The target is a DUF4326 domain-containing protein from Frankiaceae.

Target sequence: MNPADLEVLTRIDHGETVVVRLPPLYQPYGPFLRHLKDIGRLVRIDRQTLWGNPFPLRRGATDTERAAMIARYRAWLAGDGPDERTAGTRTFSRSAVLARLPELRGKALACHCTPLACHGDVLAALTRQATL

Starting nanobody, numbered sequentially along the chain: QVKLEESGGGLVQAGGSLRLSCAASERSSYMAGMAWFRQAPGAEREFVAVIVLRDGKTYYADSVKGRFTISRDNAKVTVYLQMNNLKREDTAVYFCAVIVVLLNIENPKTYVYWGQGTQVTVSS

Predicted complex (target, then binder):
């Protein structure tokens, strides 16, 4: 296990919630993500789960557009707009996310986003608040 | 699943007092705060007060500050709302609610568990 992966595992063991990157679609997990999954510490936050981001971000989005989307996601969790939003074939619920947020304590939140900022940063920050 | 049961509502004359209670069906470490909201006919739910369960800090709507006090019973998962110097404007159904993360504590849409409500009627 390389030093970076060990640091992530150490943070998770101390109850911290950390965002990690999924491999490209249809590629297998590397050894570290597989380990996290095997010990029950990996939670997918893509649109196949209730943790998905209901706000679209265009391909090639600028840093400003990405920041605006993340702010929109945070505002939605804070009560802006309808409780439910549909993206593709899945409906996402603010109330379900907020009620289950403690489940993310000490978890690696896995998303397809690049190392760039994503809605997982919002989930991780809110989870820290819920447990402190 | 937390269930909330309010009690203590009723009819009271202006200037009078009431004490509301809200009992939670279970204790949970994920409950960050317990609050009271109120709703008059034809209005949206309005924030009244919240107590943070970890440290006991309290926050109040300006309209009730100095007249209402939120408190808790650490031996039970119960919160109270002592309402003094009641006014006709305080007439509403009062709801107990639980918030899991302290995000926008005055917005009812961030609260995830709700009681059925108890009526408070202030007569002139």
């Amino acid at each position: 296990m390389n030093p970076a992966d060990l640091e992530v595992l150490t943070r998770i063991d101390h109850g911290e919630t950390v965002v990690v990157r999924l491999p490209p679609l249809y590629q297998p997990y590397g050894p570290f993500l597989r380990h996290l999954k095997d010990i029950g510490r990996l939670v997918r936050i893509d649109r196949q789960t209730l943790w998905g981001n209901p706000f679209p971000l265009r391909r090639g989005a600028t840093d400003t557009e990405r920041a605006a989307m993340i702010a929109r996601y945070r505002a939605w969790l804070a009560g802006d707009g309808p409780d439910e939003r549909t993206a593709g074939t899945r409906t996402f619920s603010r109330s379900a996310v907020l009620a289950r947020l403690p489940e993310l304590r000490g978890k690696a939140l896995a998303c397809h986003c690049t190392p760039l900022a994503c809605h997982g940063d919002v989930l991780a920050a809110l989870t820290r608040q819920a447990t402190l | 699943q937390v269930k909330l049961e309010e009690s203590g509502g009723g009819l009271v004359q202006a200037g009078g007092s009431l004490r509301l209670s809200c009992a939670a069906s279970e204790r949970s470490s994920y409950m960050a705060g317990m609050a009271w909201f109120r709703q008059a006919p034809g209005a949206e739910r309005e924030f009244v007060a919240v107590i943070v369960l970890r440290d006991g800090k309290t926050y109040y709507a300006d309209s009730v500050k100095g007249r209402f006090t939120i408190s808790r019973d650490n031996a039970k998962v119960t919160v109270y709302l002592q309402m003094n110097n009641l006014k006709r404007e305080d007439t509403a159904v009062y709801f107990c609610a639980v918030i899991v993360v302290l995000l926008n504590i005055e917005n009812p849409k961030t609260y995830v568990y709700w009681g059925q409500g108890t009526q408070v009627t202030v007569s002139s």

All structures and outcomes here were computed, with each effect judged by comparing predicted complexes, and none was measured.

## Candidate 1

V101W+Y113V changed CDR3, where Val101 lay against the target's Leu101, Leu126 and Gln129, and Tyr113 grazed target Ala99. The candidate was predicted to bind far worse, with no reliable docking, so the starting design remained the reference. Tryptophan may be too large for the valine's niche, though the second mutation was not tested separately.

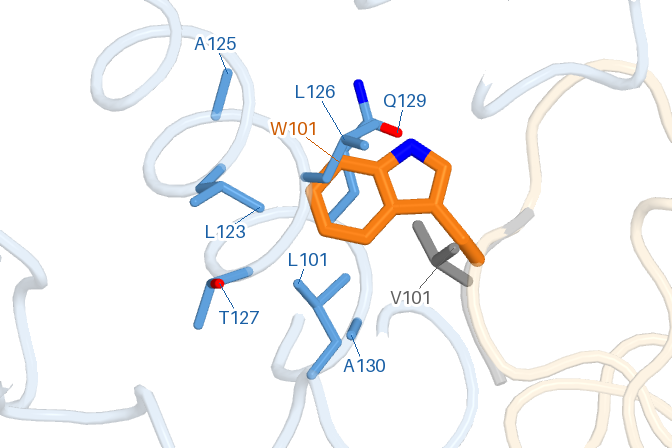
V101W overlaid on the reference pose near target Leu101, Leu126 and Gln129, with the old side chain gray, the new one orange and target residues blue. Each close-up shows one of several predicted models, with close polar atoms joined by dashes; only those that persist from model to model count as bonds in the text.

## Candidate 2

In R54F+V101F+N107L+T110F, Val101 again became aromatic. CDR2's Arg54 had hydrogen-bonded to the backbone of target Leu132, while in CDR3 Asn107 bonded to the backbone of target Ala78 and Thr110 rested against that residue. Predicted affinity was far lower, and the placement was uncertain. Crowding and the removal of hydrogen-bonding groups were both plausible causes.

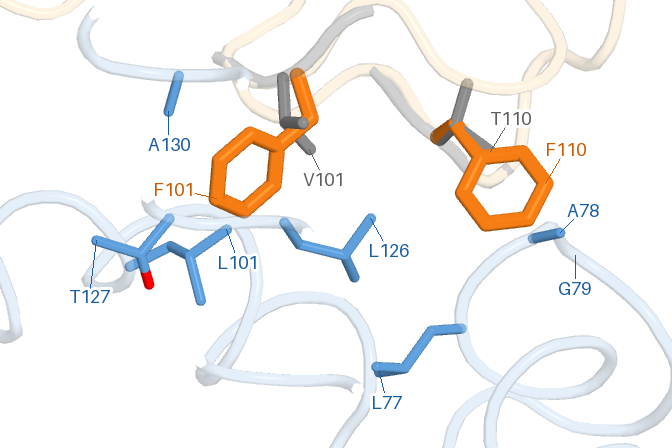
V101F and T110F overlaid on the reference pose near target Ala78, Leu101 and Leu126.

## Candidate 3

Y30I+R54M+L103M+N107W replaced Arg54 and Asn107 along with CDR1's Tyr30, which touched target Pro102, and CDR3's Leu103, which sat against target Leu77, Ala78 and Leu126. The set was predicted to weaken binding greatly. No dependable complex emerged, leaving it unclear whether the changed hydrophobic shapes or the lost polar groups mattered more.

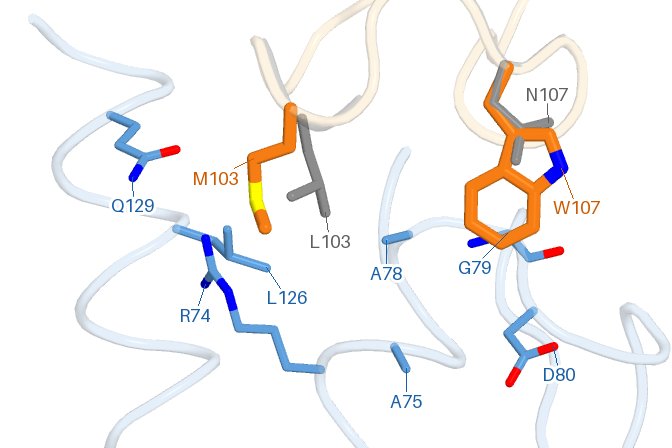
L103M and N107W overlaid on the reference pose near target Ala78, Gly79 and Leu126.

## Candidate 4

Y30K+G33A+V100A altered Tyr30 and CDR3's Val100, both touching target Pro102, plus Gly33, which had no lasting contact. Predicted affinity was about unchanged, and the reference stood. Lys30 and Ala100 still met the proline, and the lysine formed a salt bridge with target Glu103. That gain may have been offset by binder Val101 losing target Leu126.

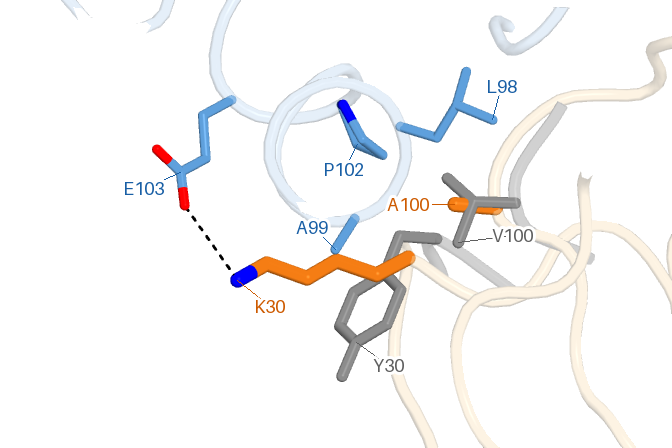
V100A and Y30K beside target Ala99, Pro102 and Glu103.

## Candidate 5

Y30R+M31F replaced the tyrosine on target Pro102 and its CDR1 neighbor, which made no stable contact. This candidate was predicted to bind better and became the reference. Arg30 lay along target Pro102 and Glu103 and formed a salt bridge with the glutamate, although binder Val101 again lost target Leu126. Arginine's long, charged side chain seems suited to a proline beside an acid, but Phe31, still without contacts, may have helped shape the loop.

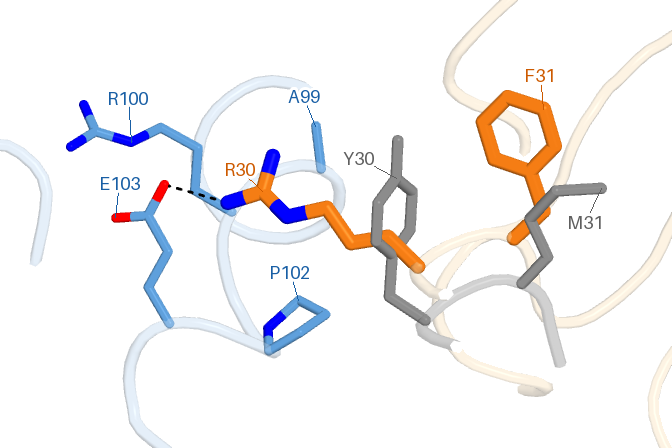
Y30R and M31F near target Pro102 and Glu103.

## Candidate 6

R30L+L102R+N104M+T110M replaced the salt-bridging Arg30 and three CDR3 residues. Leu102 had skimmed target Gln129, Asn104 had hydrogen-bonded to the backbone of target Ala78, and Thr110 had leaned on that alanine. The mutations were predicted to destabilize the complex severely, and the docking was unreliable. Methionine cannot reproduce asparagine's hydrogen bond and needs more room than threonine, either of which could have contributed.

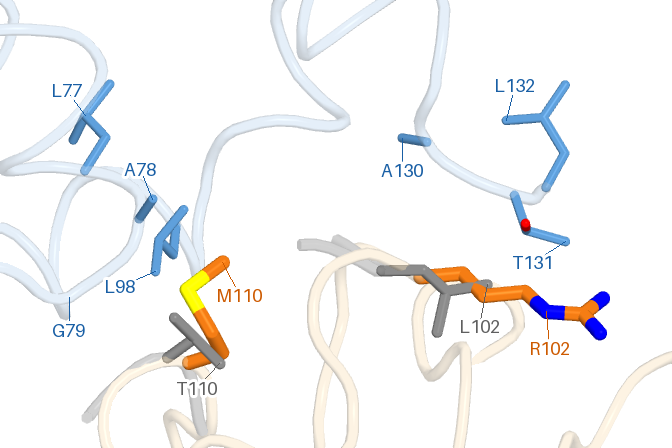
T110M and L102R with target Ala78, Leu98 and Leu132.

## Candidate 7

V100D+V101S+L102I+Y113N changed Val100, now against target Leu98, Ala99 and Pro102, and Val101, against target Leu101. Binder Leu102 and Tyr113 had only glancing contacts. Predicted affinity fell steeply, with no trustworthy pose. Burying a charge and a hydroxyl against this largely nonpolar surface would probably be costly.

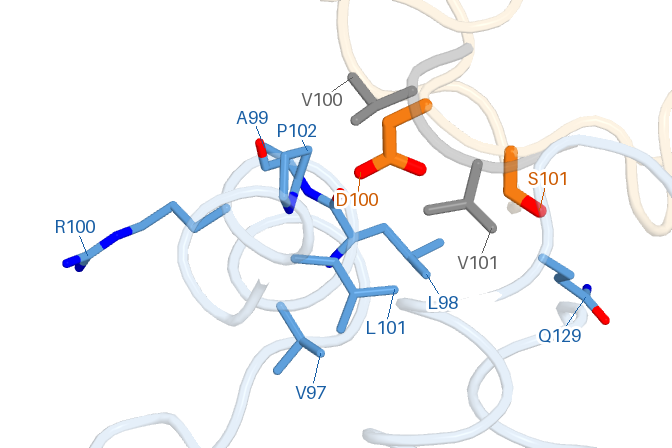
V100D and V101S overlaid on the reference pose near target Leu98, Leu101 and Pro102.

## Candidate 8

L103I+K109P exchanged the leucine on target Ala78 and Leu126, and a CDR3 lysine that touched target Gly79 near the likewise positive target Arg94. Binding was predicted to stay about the same, so neither mutation was kept. Ile103 held the leucine's contacts, while Pro109 stayed on Gly79 and made a backbone hydrogen bond to Arg94. Removing the nearby like charge brought no evident net benefit.

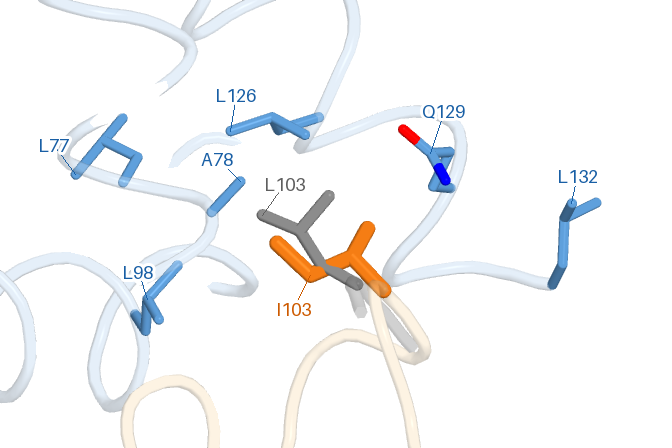
L103I among target Leu77, Ala78, Leu98 and Leu126.

## Candidate 9

R30Y+V100L+V101I+N107V restored Tyr30 in place of the salt-bridging arginine, enlarged the valines lying on target Leu98, Ala99, Leu101 and Pro102, and replaced Asn107, by now only brushing target Ala78 and Gly79. The candidate was predicted to bind much worse and could not be placed reliably. Since tyrosine had been accommodated at the start, I suspect that the valine sites had little spare room.

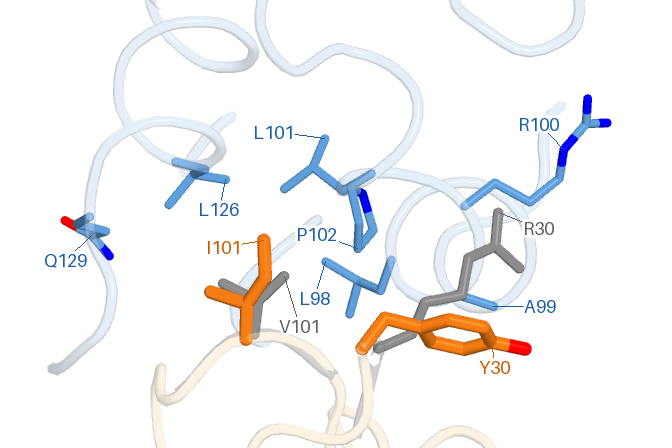
R30Y and V101I overlaid on the reference pose near target Leu101, Pro102 and Leu126.

## Candidate 10

L102S+L103N+I105V+V112H altered Leu103, on target Ala78 and Leu126, and CDR3's Val112, on target Ser95, Leu98 and Ala99. Binder Leu102 and Ile105 had little or no contact. The combination was predicted to weaken binding sharply, with no settled binding mode. Polar replacements at 103 and 112 probably matched these mostly hydrophobic patches poorly.

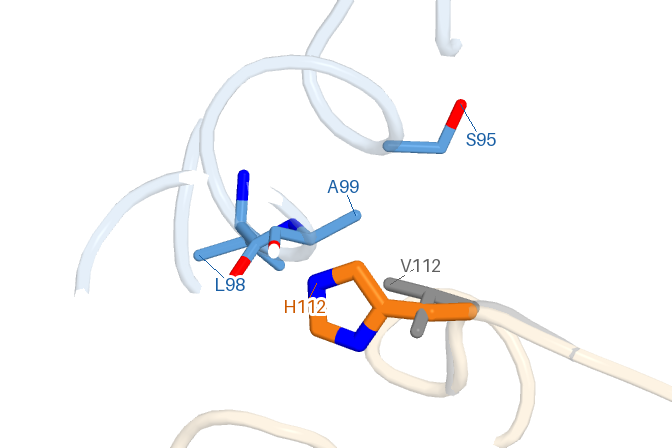
V112H overlaid on the reference pose beside target Ser95, Leu98 and Ala99.

## Candidate 11

V100N+L103I+P108E changed the valine on target Leu98, Ala99 and Pro102, the leucine on target Ala78 and Leu126, and a CDR3 proline without steady contacts. Together they were predicted to stabilize the complex, and all were carried forward.

Asn100 hydrogen-bonded to the backbone of target Ala99 while staying on Pro102, and Ile103 added target Leu77. Binder Asn104 also settled against target Ala78, and Thr110 against target Leu98, while Glu108 made no lasting contact. A neutral amide can donate a hydrogen bond to a backbone carbonyl, which aspartate normally cannot. That may have helped seat the loop, though no mutation was isolated.

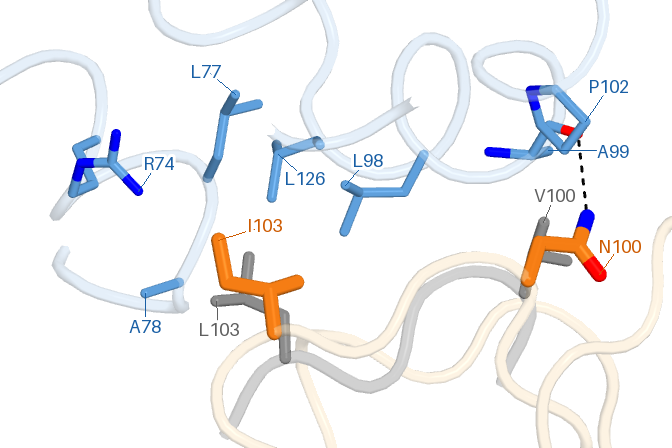
L103I and V100N with target Leu77, Ala78, Ala99 and Pro102.

## Candidate 12

R30L+R54T+Y59L+N100V replaced Arg30 and Asn100, the partners of target Glu103 and Ala99, along with CDR2 residues that grazed target Gln129 and Leu132. Predicted affinity hardly moved, and the reference was retained.

The salt bridge and hydrogen bond disappeared, and binder Thr110 lost target Leu98, but Leu30 and Val100 still covered target Pro102. Meanwhile binder Val52 reached target Leu132, and Asp55 and Leu102 engaged target Thr131. These gains at the target's C-terminus may have compensated, so neither lost polar bond looked indispensable.

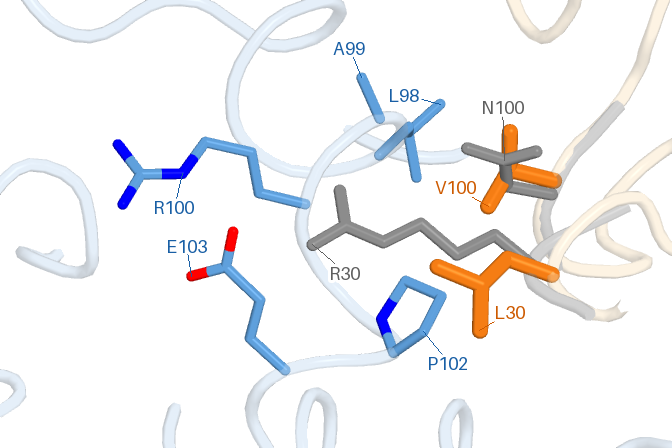
N100V and R30L near target Ala99, Pro102 and Glu103.

## Candidate 13

G33A+M34V+K57R+I99Q spanned all three CDRs, at positions with no stable target contact. The set was predicted to strengthen binding and became the new reference. Of the new residues only Arg57 reached the target, just brushing Leu132. However, binder Val101 gained target Pro102, and Ile103 gained target Leu98. The benefit was probably indirect, through how the loops were supported.

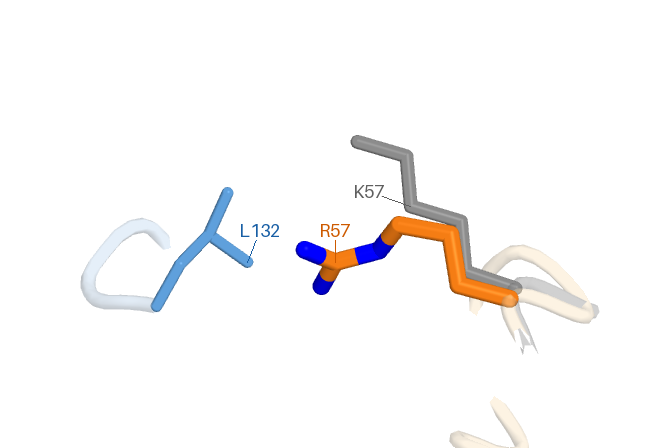
K57R beside target Leu132.

## Candidate 14

R57S+Q99I+E108P+T110V replaced Arg57, lightly touching target Leu132, and Thr110, on target Ala78 and Leu98, and reverted the noncontacting Gln99 and Glu108. This candidate was predicted to bind worse. Val110 preserved the threonine's contacts, but Ser57 did not reach the target and binder Val101 lost target Pro102. Altered loop support was a possible explanation, which the contacts could not settle.

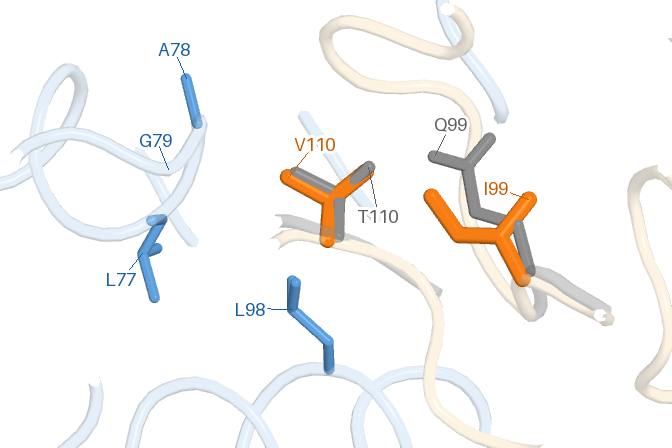
T110V and Q99I with target Leu77, Ala78 and Leu98.

## Candidate 15

I103T+N104Y changed the isoleucine nestled among target Leu77, Ala78, Leu98 and Leu126, and the asparagine bonded to the Ala78 backbone. Predicted affinity was much lower. Thr103 only skimmed Leu126, and Tyr104 touched Ala78 without the hydrogen bond. Threonine was probably too small and polar to fill the hydrophobic patch, and losing the neighboring bond may have compounded this.

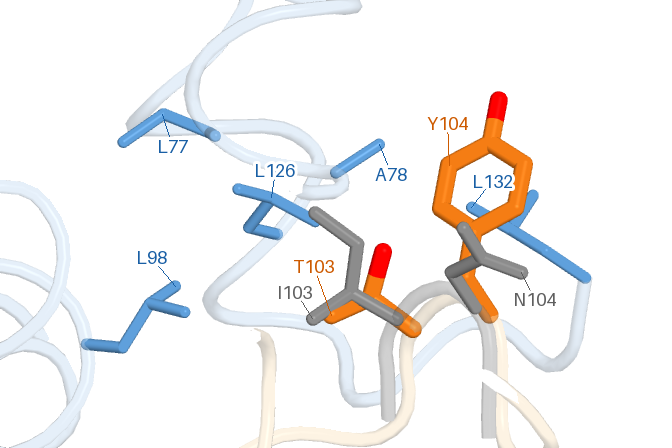
I103T and N104Y near target Leu77, Ala78, Leu98 and Leu126.

## Candidate 16

R30L+L102P+I103L+K109R altered Arg30, on target Pro102 and Glu103, and Ile103 in its hydrophobic patch. It also replaced Leu102, grazing target Leu126 and Gln129, and Lys109, on target Gly79. The mutations were predicted to destabilize the complex greatly.

Leu30 made only faint contact, Leu103 lacked target Leu77 and Leu98, and binder Val101 and Asn104 lost packing. Binder Pro102 pressed on Gln129, and Arg109 hydrogen-bonded to the Gly79 backbone but sat near target Arg94's positive charge. Binder Asn100 gained a bond to the backbone of target Leu98. Since Leu30 and Leu103 had each been tolerated before, the proline may have distorted CDR3, at a cost the new bonds did not repay.

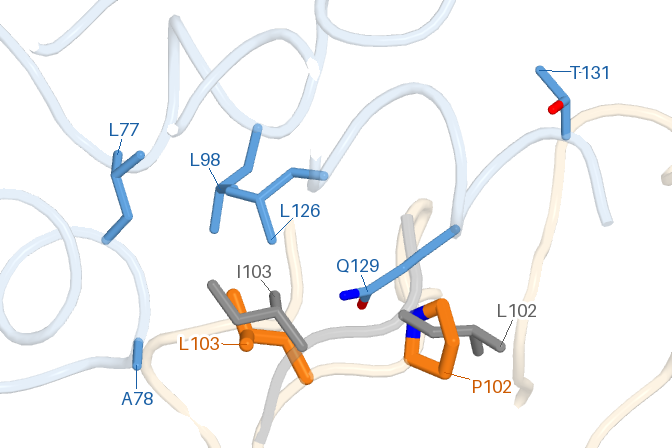
I103L and L102P near target Ala78, Leu126 and Gln129.

## Candidate 17

F31R+V34M+R57S+I103L changed the noncontacting Phe31 and Val34, the arginine brushing target Leu132, and Ile103 among the target's leucines. The candidate was predicted to bind far worse. Leu103 kept target Leu77, Ala78 and Leu126 but missed Leu98, Ser57 made no contact, and binder Val101 lost target Pro102. These modest losses did not fully explain the drop, and CDR1's shape may also have mattered.

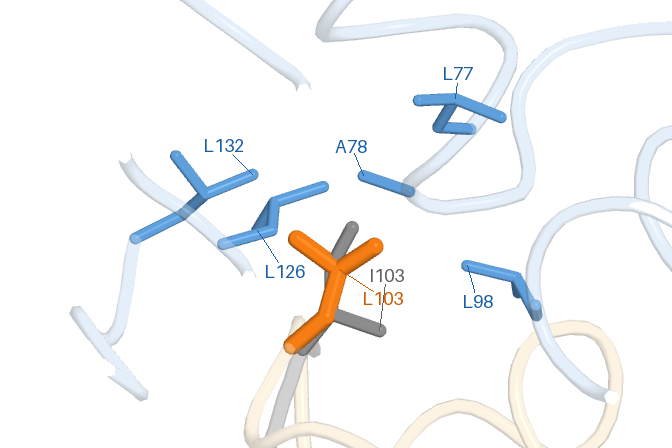
I103L among target Leu77, Ala78, Leu98 and Leu126.

## Candidate 18

R30K+R57L+T110H+Y113S replaced the salt-bridging Arg30, Thr110 on target Ala78 and Leu98, and the residues grazing target Leu132 and Ala99. Predicted affinity was far lower, and no convincing pose remained. Lysine had formed the salt bridge in candidate 4, so crowding by His110 or the loss of Tyr113 seemed likelier causes.

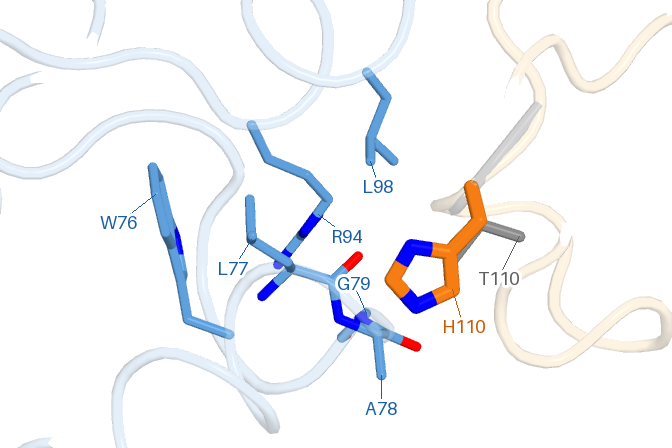
T110H overlaid on the reference pose near target Ala78, Arg94 and Leu98.

## What the target wants

Candidate 13 was the best overall, with a confidently modelled interface, and was predicted to bind far better than the start. It carried Y30R+M31F+G33A+M34V+K57R+I99Q+V100N+L103I+P108E.

Final sequence: QVKLEESGGGLVQAGGSLRLSCAASERSSRFAAVAWFRQAPGAEREFVAVIVLRDGRTYYADSVKGRFTISRDNAKVTVYLQMNNLKREDTAVYFCAVQNVLINIENEKTYVYWGQGTQVTVSS

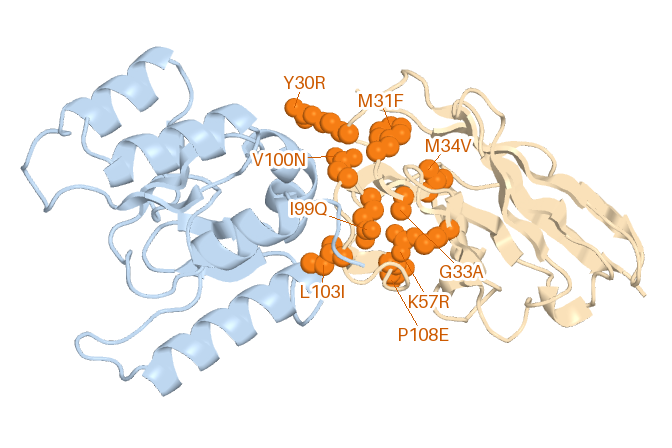
The final complex, with the target pale blue, the binder pale orange and side chains that differ from the start as orange spheres.

The predictions favor compact CDR3 side chains against the target's leucine- and alanine-rich helices. Binder position 103 suited a branched hydrophobe, preferably isoleucine, against target Leu77, Ala78, Leu98 and Leu126. Val101 covered target Leu101 and Pro102, Thr110 met target Ala78 and Leu98, and Val112 met target Ser95, Leu98 and Ala99.

Around this packing, the predictions favor binder Asn104 and Asn100 bonding to the backbone of target Ala78 and Ala99, and Arg30 lying across target Pro102 to reach Glu103, although positions 30 and 100 accepted alternatives. Binder Arg54 and Lys109 added contacts with target Gln129 and Gly79. The supporting Phe31, Ala33, Val34, Arg57, Gln99 and Glu108 are best kept together, since their separate roles were unresolved.

The predictions disfavor replacing binder Val101 or Asn104, bulky residues at 110 or 112, polar residues at 103, and aspartate at 100. These warnings all come from combined mutations, so each individual assignment remains an inference.